Target, an NlpC/P60 domain-containing protein from bacteria: MWGGNSAKGCDCSGFVQTVYKANGIQLPRDARQQALKGKQIIPADDFSNVEPGDLLFFGTGNRITHVGLSLGGYRFIHQDSEVRLSSFDEHDPDFSAYRKRTFKRIQRILK

Starting binder, an antibody Fv given as VH then VL: VH: EVQLVESGGGLMRPGGSLKLSCAASGFTSSNYNDSWVRQTPEKRLEWVAYINVFDVFIYYADTEKGRFTISRDNAKNTLYLQLSSLKIEDTAMYYCVRQYMREGRGIYWGQGTSVTVSS VL: DIKMTQSPSSMYASLGERVTFTCKASQDVKKFLSWFQQRPGKSPKTLIYRASNLADGVPSRFSGSGSGQDYSLTISSLEYEDMGVYFCLQRYSPLYTFGGGTKLELK

Folding the sequences together gives this model.
């Protein structure tokens, strides 16, 4: 068992941090700390109020273990072994049942 | 053909408990946001409880003050509402409402089940 | 809570007449507004979602419009089957809330 993620933070939160740093906004390195920043967004029934750049957090129980960047609605981009597109909608070709099942919260940093 | 059928209503005394069920048929997935909505004898519609497609966002009307619990069993395709500490003002027709996670074509209402609370 | 106000509470209209229902929200609901019809003795039926989109199976004589806090539902030519109560609902933010309804009766 290697602890590379704990020593440097996980690739997912580093990806988010890098995107926001490129836009002049600093975020914590760790996803759990990122989950405390900004304003919590309560999604509409169809996620239509979820905007590009919103942070999507995932985990088990009360622990946050992963973060991605919304592209608006149900689609998001995240570092998960590689940068990939994913979706919560099973009718999308990039649907992720695992990320749908482990989804926890939404935070808005911008505005 | 999709269908929602509520059951479990009845006559109750104040302080009692009751569990409502909503059996869903013809739905092929668990991709729905579900709600309980009640209609009072005065015909007012009141949103009672909500559970989203992820089972993460669960909300209740303030008037319930922790007396009601919404739950869902996706294996049985059944939505529940546990009513506790019933009051006379809980008298209503209770509907289950199912909204597909993409707005529009997935809005469905059941036929309702009647709950009457009287002394 | 976002309060939804419907006016009038009831109205009478003749067959073929154009009828307009109004709904006012206590704050901007960003077009997350639905309209429902409840015929006597029936459960509610969705007519309009997202302020202006016609739900499947709903006749084209129904239309919705509005933005911000002010929304309306129009029946272009009233038919006998349109009798009932019309409700608006905001779905912008949970604690979703209904208007008080407008009862429509034929003359």
């Amino acid at each position: 068992m290697w602890g590379g993620n704990s020593a440097k933070g996980c690739d997912c939160s580093g990806f988010v941090q890098t995107v926001y740093k490129a836009n002049g906004i600093q975020l914590p390195r760790d996803a759990r700390q990122q989950a405390l920043k900004g304003k919590q967004i309560i999604p509409a029934d169809d996620f239509s109020n979820v905007e590009p750049g919103d942070l999507l957090f995932f985990g088990t129980g009360n622990r946050i273990t992963h973060v991605g960047l919304s592209l608006g609605g149900y689609r998001f981009i995240h570092q998960d072994s590689e940068v990939r597109l994913s979706s919560f909608d099973e009718h999308d070709p990039d649907f992720s049942a695992y990320r749908k099942r482990t989804f926890k919260r939404i935070q808005r940093i911008l505005k | 053909e999709v269908q929602l059928v509520e059951s479990g209503g009845g006559l109750m005394r104040p302080g009692g408990s009751l569990k409502l069920s909503c059996a869903a048929s013809g739905f092929t997935s668990s991709n729905y946001n579900d709600s309980w909505v009640r209609q009072t004898p005065e015909k007012r519609l009141e949103w009672v409880a909500y559970i989203n497609v992820f089972d993460v966002f669960i909300y209740y009307a303030d008037t319930e003050k922790g007396r009601f619990t919404i739950s869902r069993d996706n294996a049985k395709n059944t939505l529940y509402l546990q009513l506790s500490s019933l009051k006379i003002e809980d008298t209503a027709m209770y509907y289950c409402v199912r909204q597909y996670m993409r707005e529009g074509r997935g809005i469905y209402w059941g036929q309702g089940t009647s709950v009457t609370v009287s002394s | 809570d976002i309060k939804m106000t419907q006016s009038p509470s009831s109205m009478y209209a003749s067959l073929g007449e154009r009828v307009t229902f109004t709904c006012k929200a206590s704050q901007d609901v960003k077009k997350f507004l639905s309209w429902f019809q409840q015929r006597p003795g029936k459960s509610p039926k969705t007519l309009i979602y997202r302020a202006s989109n016609l739900a499947d199976g709903v006749p084209s004589r129904f239309s919705g419009s509005g933005s911000g806090q002010d929304y309306s539902l129009t029946i272009s030519s009233l038919e006998y089957e349109d009798m009932g109560v019309y409700f608006c609902l905001q779905r912008y933010s949970p604690l979703y809330t209904f208007g008080g309804g407008t009862k429509l009766e034929l003359k």

All structures here are computed, and every verdict on binding is likewise a model's output, not something measured at the bench. Residues are numbered sequentially along each chain.

The site on the target has two characters. One is greasy and partly aromatic: I42, P43, F47, Y74, F88 and F103, with the positively charged K100 and K104 beside them. The other is acidic: D45, D46, D89, E90 and D92. The starting binder addresses both. In CDR-H2, VH F54 sits among F47, F88, K100 and F103, while VH F57 and Y59 cover I42. In CDR-H3, VH Y100 hydrogen-bonds to H91, M101 lies against Y74 and F88, and R102 forms salt bridges with D89 and D92. On the light chain, VL R50 pairs with D46 and VL R91 with D45. One feature looks awkward: VH E103 lies close to D46, and both are negative.

The first round makes one swap in CDR-H2, VH F54I. It is predicted to be strongly damaging, so the starting design remains the running best. F54 fills the pocket formed by F47, F88, K100 and F103. With isoleucine the model no longer settles on a reliable placement. Isoleucine is still greasy, so the likely loss is the aromatic ring and its breadth.

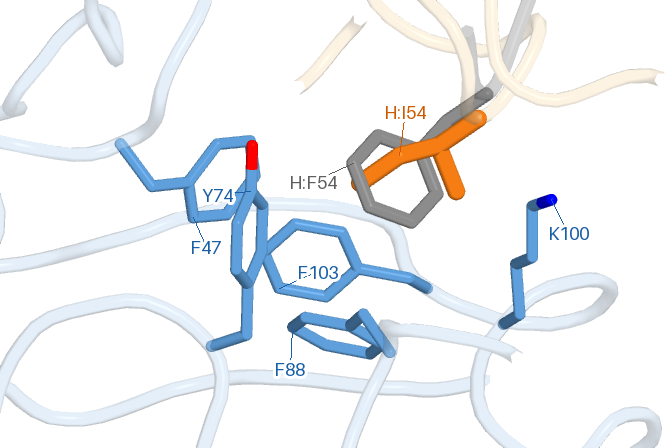
Close-up of VH F54I near target residues F47, Y74, F88, K100 and F103, with the old side chain gray, the new one orange and the target blue. Here and below, any dashes link polar atoms that lie close in one sampled model; only those that persist from model to model count as bonds in the text.

The next round pairs two light-chain swaps, VL K31D in CDR-L1 and VL S93W in CDR-L3. The pair is predicted to be beneficial, and both are carried forward. Position 31 has no lasting contact with the target before or after. Position 93 changes more: serine touches nothing consistently, whereas tryptophan lies against I42 and hydrogen-bonds to its backbone. The added greasy surface plausibly helps, though this round alone can't separate the two swaps.

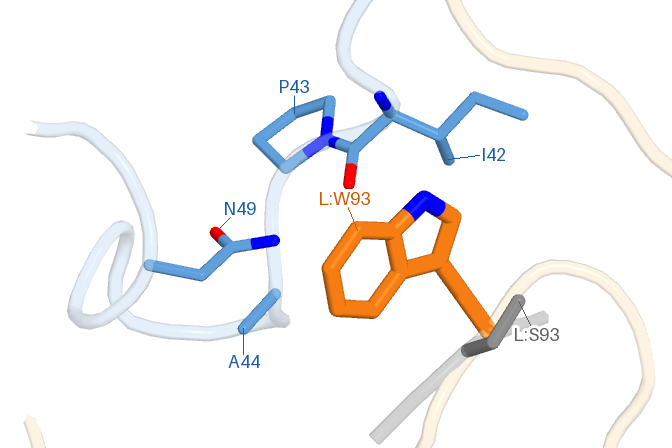
Close-up of VL S93W near target residues I42, P43, A44 and N49.

Now a swap in CDR-H3, VH R102K. The predicted effect is neutral, and the running best keeps its arginine. R102 bridges to both D89 and D92; lysine keeps the D89 bridge and loses the other. Both side chains are positive, which probably explains why the exchange costs so little.

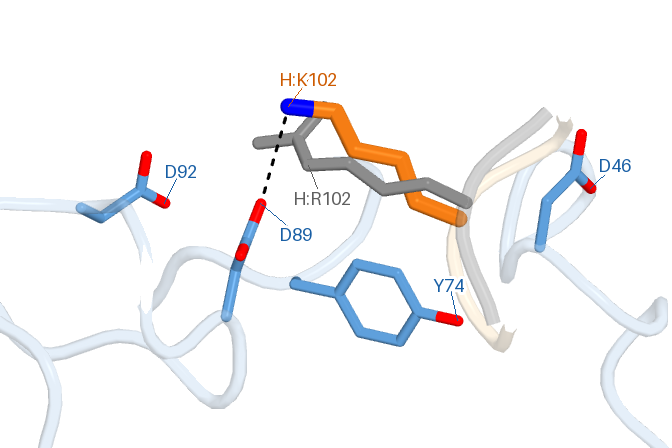
Close-up of VH R102K near target residues D46, Y74, D89 and D92.

The following round combines VH F54L with VL Y96L in CDR-L3. Together they are far inferior by the score, and neither is kept. F54 gives up its aromatic pocket, and Y96 gives up a hydrogen bond to D45 that leucine's nonpolar side chain cannot replace. No dependable pose remains, and the two losses can't be weighed separately.

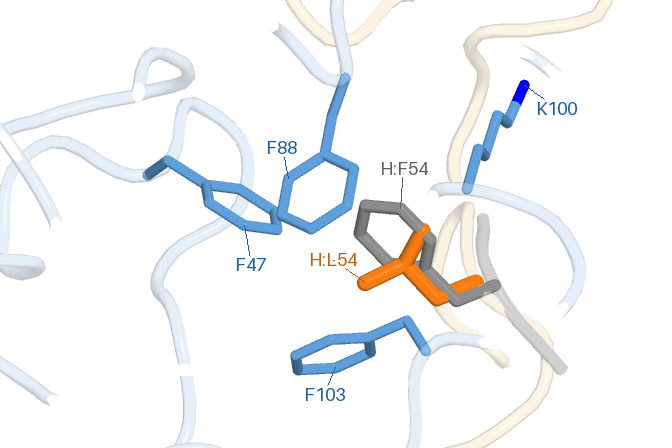
Close-up of VH F54L near target residues F47, F88, K100 and F103.

Two heavy-chain tyrosines change next: VH Y50W in CDR-H2 and VH Y100F in CDR-H3. The pair is expected to hurt binding badly, so the running best stands. Y50 hydrogen-bonds to D45 and Y100 to H91. Phenylalanine lacks the hydroxyl group, so its side chain cannot restore the bond to H91. The modelled placement becomes unreliable, and which swap matters more is unknown.

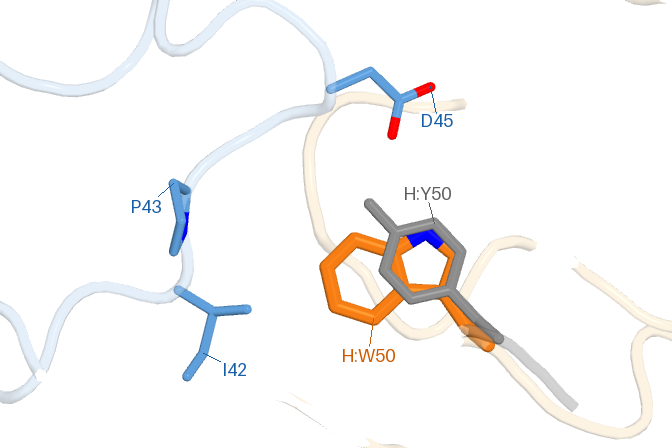
Close-up of VH Y50W near target residues I42, P43 and D45.

Position 93 returns on its own, with VL W93Y. The predicted effect is negative, and tryptophan stays. Its packing on I42 and its hydrogen bond to that residue's backbone both vanish, and tyrosine finds no stable partner. Being aromatic is evidently not enough here; tryptophan's larger surface may be what reaches I42.

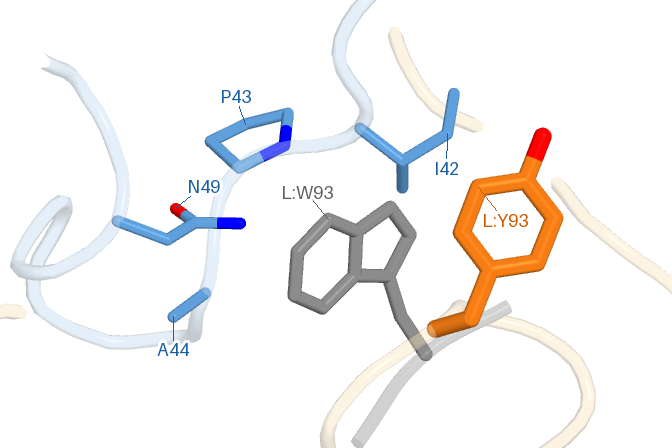
Close-up of VL W93Y near target residues I42, P43, A44 and N49.

Four swaps arrive together: VH V53S and V56G in CDR-H2, and VL R91Q and W93E in CDR-L3. The set is predicted to be severely deleterious and is dropped. The binder adopts a different pose. V56 loses its packing on K104, R91 its salt bridge with D45, and W93 its hold on I42. The new E93 does pair with K39, but that one bridge apparently doesn't make up for the rest. V53 had only a marginal contact with K100.

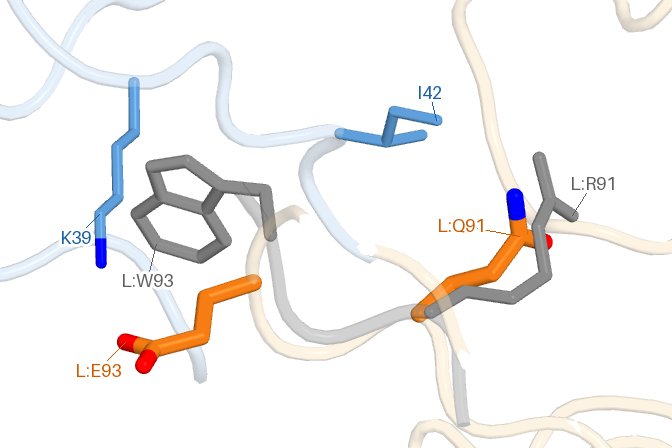
Close-up of VL W93E and R91Q near target residues K39 and I42, with the old binder laid onto the new pose.

Another group of four follows: VH F54Y, Y100D and E103S, with VL R50Q in CDR-L2. By the score it is far inferior, and the running best is unchanged. The swaps touch the aromatic pocket, the bond to H91, the crowded spot beside D46, and VL R50's salt bridge with D46. Glutamine is uncharged and cannot form that bridge, which may contribute. With no trustworthy pose, blame can't be divided.

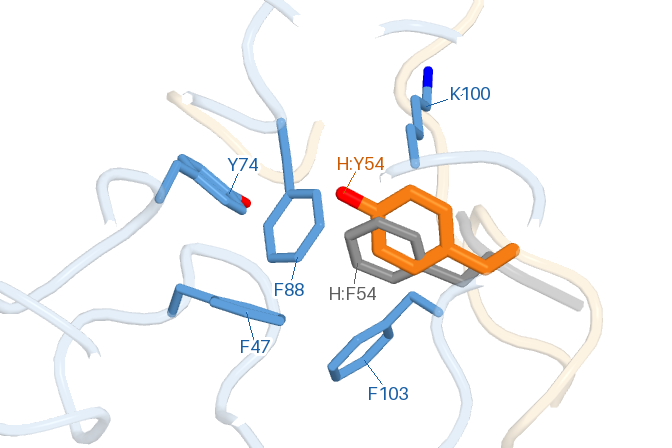
Close-up of VH F54Y near target residues F47, Y74, F88, K100 and F103, with the variant laid onto the earlier design's pose.

VH F54D then tests the pocket alone. It is predicted to be highly damaging, and phenylalanine stays. Although K100 is nearby and positive, aspartate is small and charged, a poor match for F47, F88 and F103. Again the model offers no convincing placement.

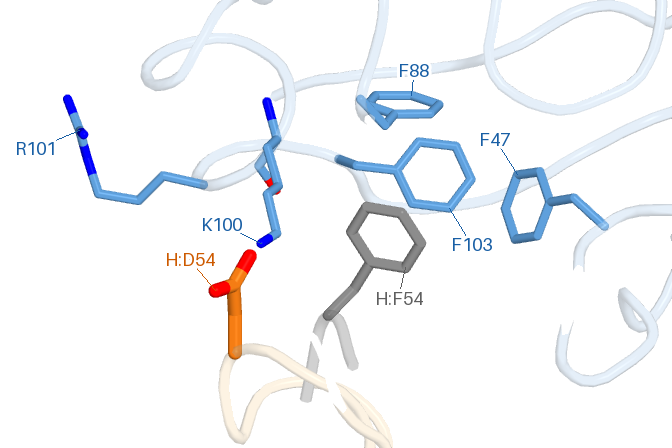
Close-up of VH F54D near target residues F47, F88, K100, R101 and F103, with the variant laid onto the earlier design's pose.

The next round joins VH N33M in CDR-H1 with VL Y96G. A large negative effect is predicted, and both are set aside. N33's side chain hydrogen-bonds to the backbone of D45, and Y96 bonds to D45 as well. Methionine's side chain is nonpolar and glycine has almost none, so neither can take over. The resulting pose is unreliable.

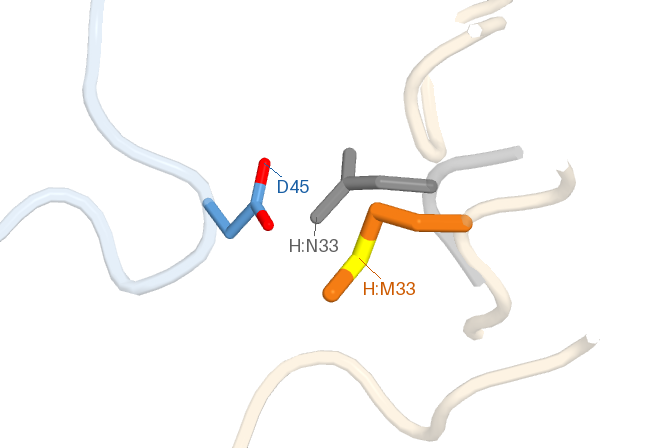
Close-up of VH N33M near target residue D45.

A single swap in CDR-H3 comes next, VH E103G. It is predicted to be advantageous and becomes part of the running best. Glutamate packed on D46 despite their matching charges; glycine only grazes it. Relief from that repulsion is the likeliest reason. Nearby, VH S30 gains hydrogen bonds to E90 and K100, while N31 loses its bond to E90.

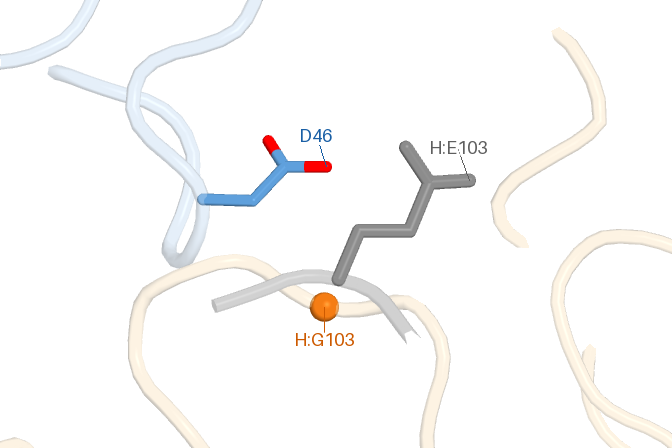
Close-up of VH E103G near target residue D46.

VL F32H, in CDR-L1, is tried by itself. It is predicted to be tolerated, with no real change, so phenylalanine remains for now. The ring leaves A44, and histidine makes only glancing contact with D46 and S48. A weak greasy contact seems to be traded for a weak polar one.

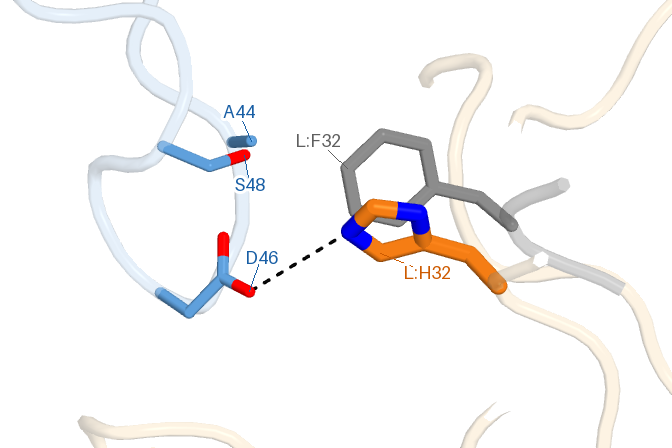
Close-up of VL F32H near target residues A44, D46 and S48.

Histidine reappears in a set of four: VH N52D and R102K, with VL F32H and R91H. The set is expected to help, and all four are carried forward. K102 keeps its salt bridge with D89. H32 now hydrogen-bonds to D46 and S48, and H91 replaces a salt bridge to D45 with a hydrogen bond. Position 52 has no steady contact either way. Polar groups facing the acidic patch may account for the gain, but no single swap can claim it.

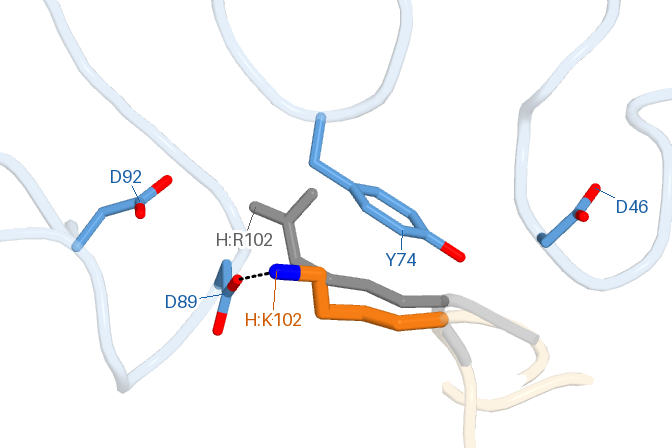
Close-up of VH R102K near target residues D46, Y74, D89 and D92.

The next four are VH N33Q and Y50W, with VL R50F and Y92N. They are predicted to be very deleterious together, and none is adopted. N33 loses its bond to the D45 backbone, Y92 its packing on A44 and N49, and R50 its bridge to D46, which uncharged phenylalanine cannot form. Y50 by now barely meets D45. No firm pose emerges to rank these losses.

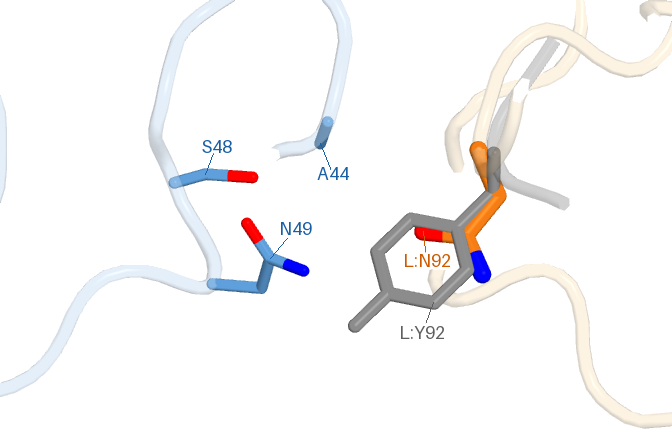
Close-up of VL Y92N near target residues A44, S48 and N49, with the variant laid onto the earlier design's pose.

Then come VH G103R with VL H91M, Y92H and Y96D. The predicted effect is strongly negative, and the running best holds. The pose shifts: R103 finds no steady partner, H91's bond to D45 fades, and Y92's packing disappears, as do H32's contacts with D46. Y96D also brings a negative charge towards D45, a plausible source of repulsion.

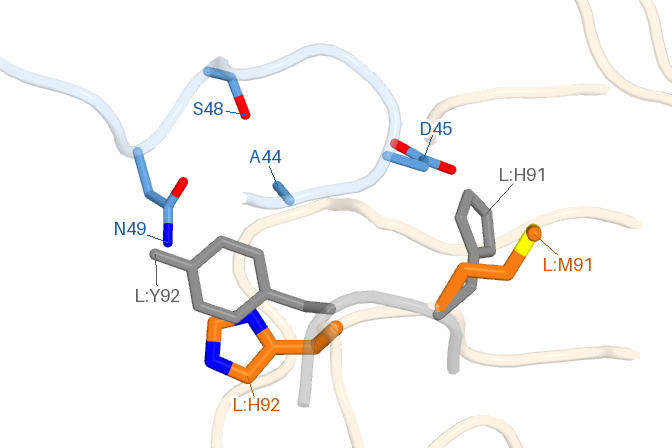
Close-up of VL Y92H and H91M near target residues A44, D45, S48 and N49.

The last round pairs VH N33K with VL Y92N. It is predicted to be greatly damaging, and neither swap is kept. K33 actually gains a salt bridge with D45, so the contacts at that position don't explain the result. Elsewhere, the smaller N92 loses Y92's packing on A44 and N49, and VH Q99 loses its contacts with D45.

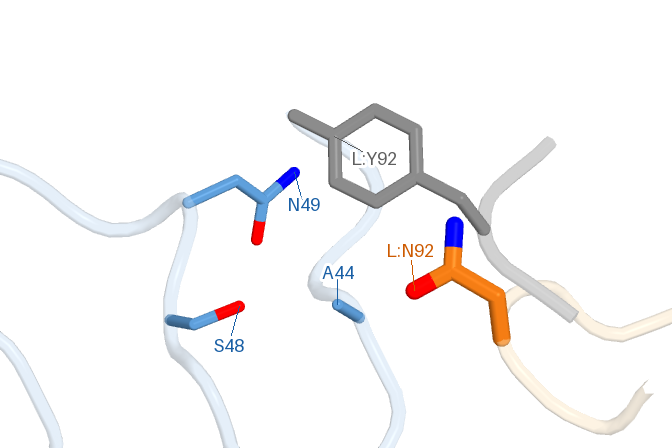
Close-up of VL Y92N near target residues A44, S48 and N49.

The overall best is therefore the design that took in VH N52D and R102K with VL F32H and R91H, on top of VH E103G and VL K31D and S93W. It is predicted to be far superior to the start: VH: EVQLVESGGGLMRPGGSLKLSCAASGFTSSNYNDSWVRQTPEKRLEWVAYIDVFDVFIYYADTEKGRFTISRDNAKNTLYLQLSSLKIEDTAMYYCVRQYMKGGRGIYWGQGTSVTVSS VL: DIKMTQSPSSMYASLGERVTFTCKASQDVKDHLSWFQQRPGKSPKTLIYRASNLADGVPSRFSGSGSGQDYSLTISSLEYEDMGVYFCLQHYWPLYTFGGGTKLELK

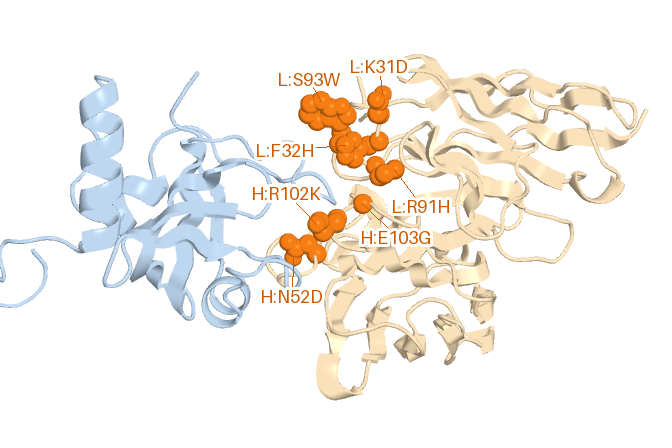
The whole final complex, with the target pale blue, the binder pale orange and the side chains that differ from the start shown as orange spheres.

What do the predictions favor against this target? First, an aromatic anchor at VH 54. Isoleucine and aspartate each fail there alone, and leucine and tyrosine fail in company, so phenylalanine is the safe choice. Second, a tryptophan at VL 93 to cover I42: tyrosine alone is worse, and glutamate appears only in a failed group.

Around the acidic patch, the model favors positive or hydrogen-bonding side chains. Lysine or arginine serves at VH 102 facing D89, arginine at VL 50 facing D46, and arginine or histidine at VL 91 facing D45. VL 32 accepts phenylalanine or histidine. At VH 103, glycine beats glutamate, so avoid a negative charge beside D46.

Other advice is more tentative. Asparagine at VH 33 and tyrosines at VH 50, VH 100, VL 92 and VL 96 are best left alone, since every round replacing them fares much worse, but always with other swaps alongside. VH N52D and VL K31D touch nothing steadily, and their own effects remain unknown.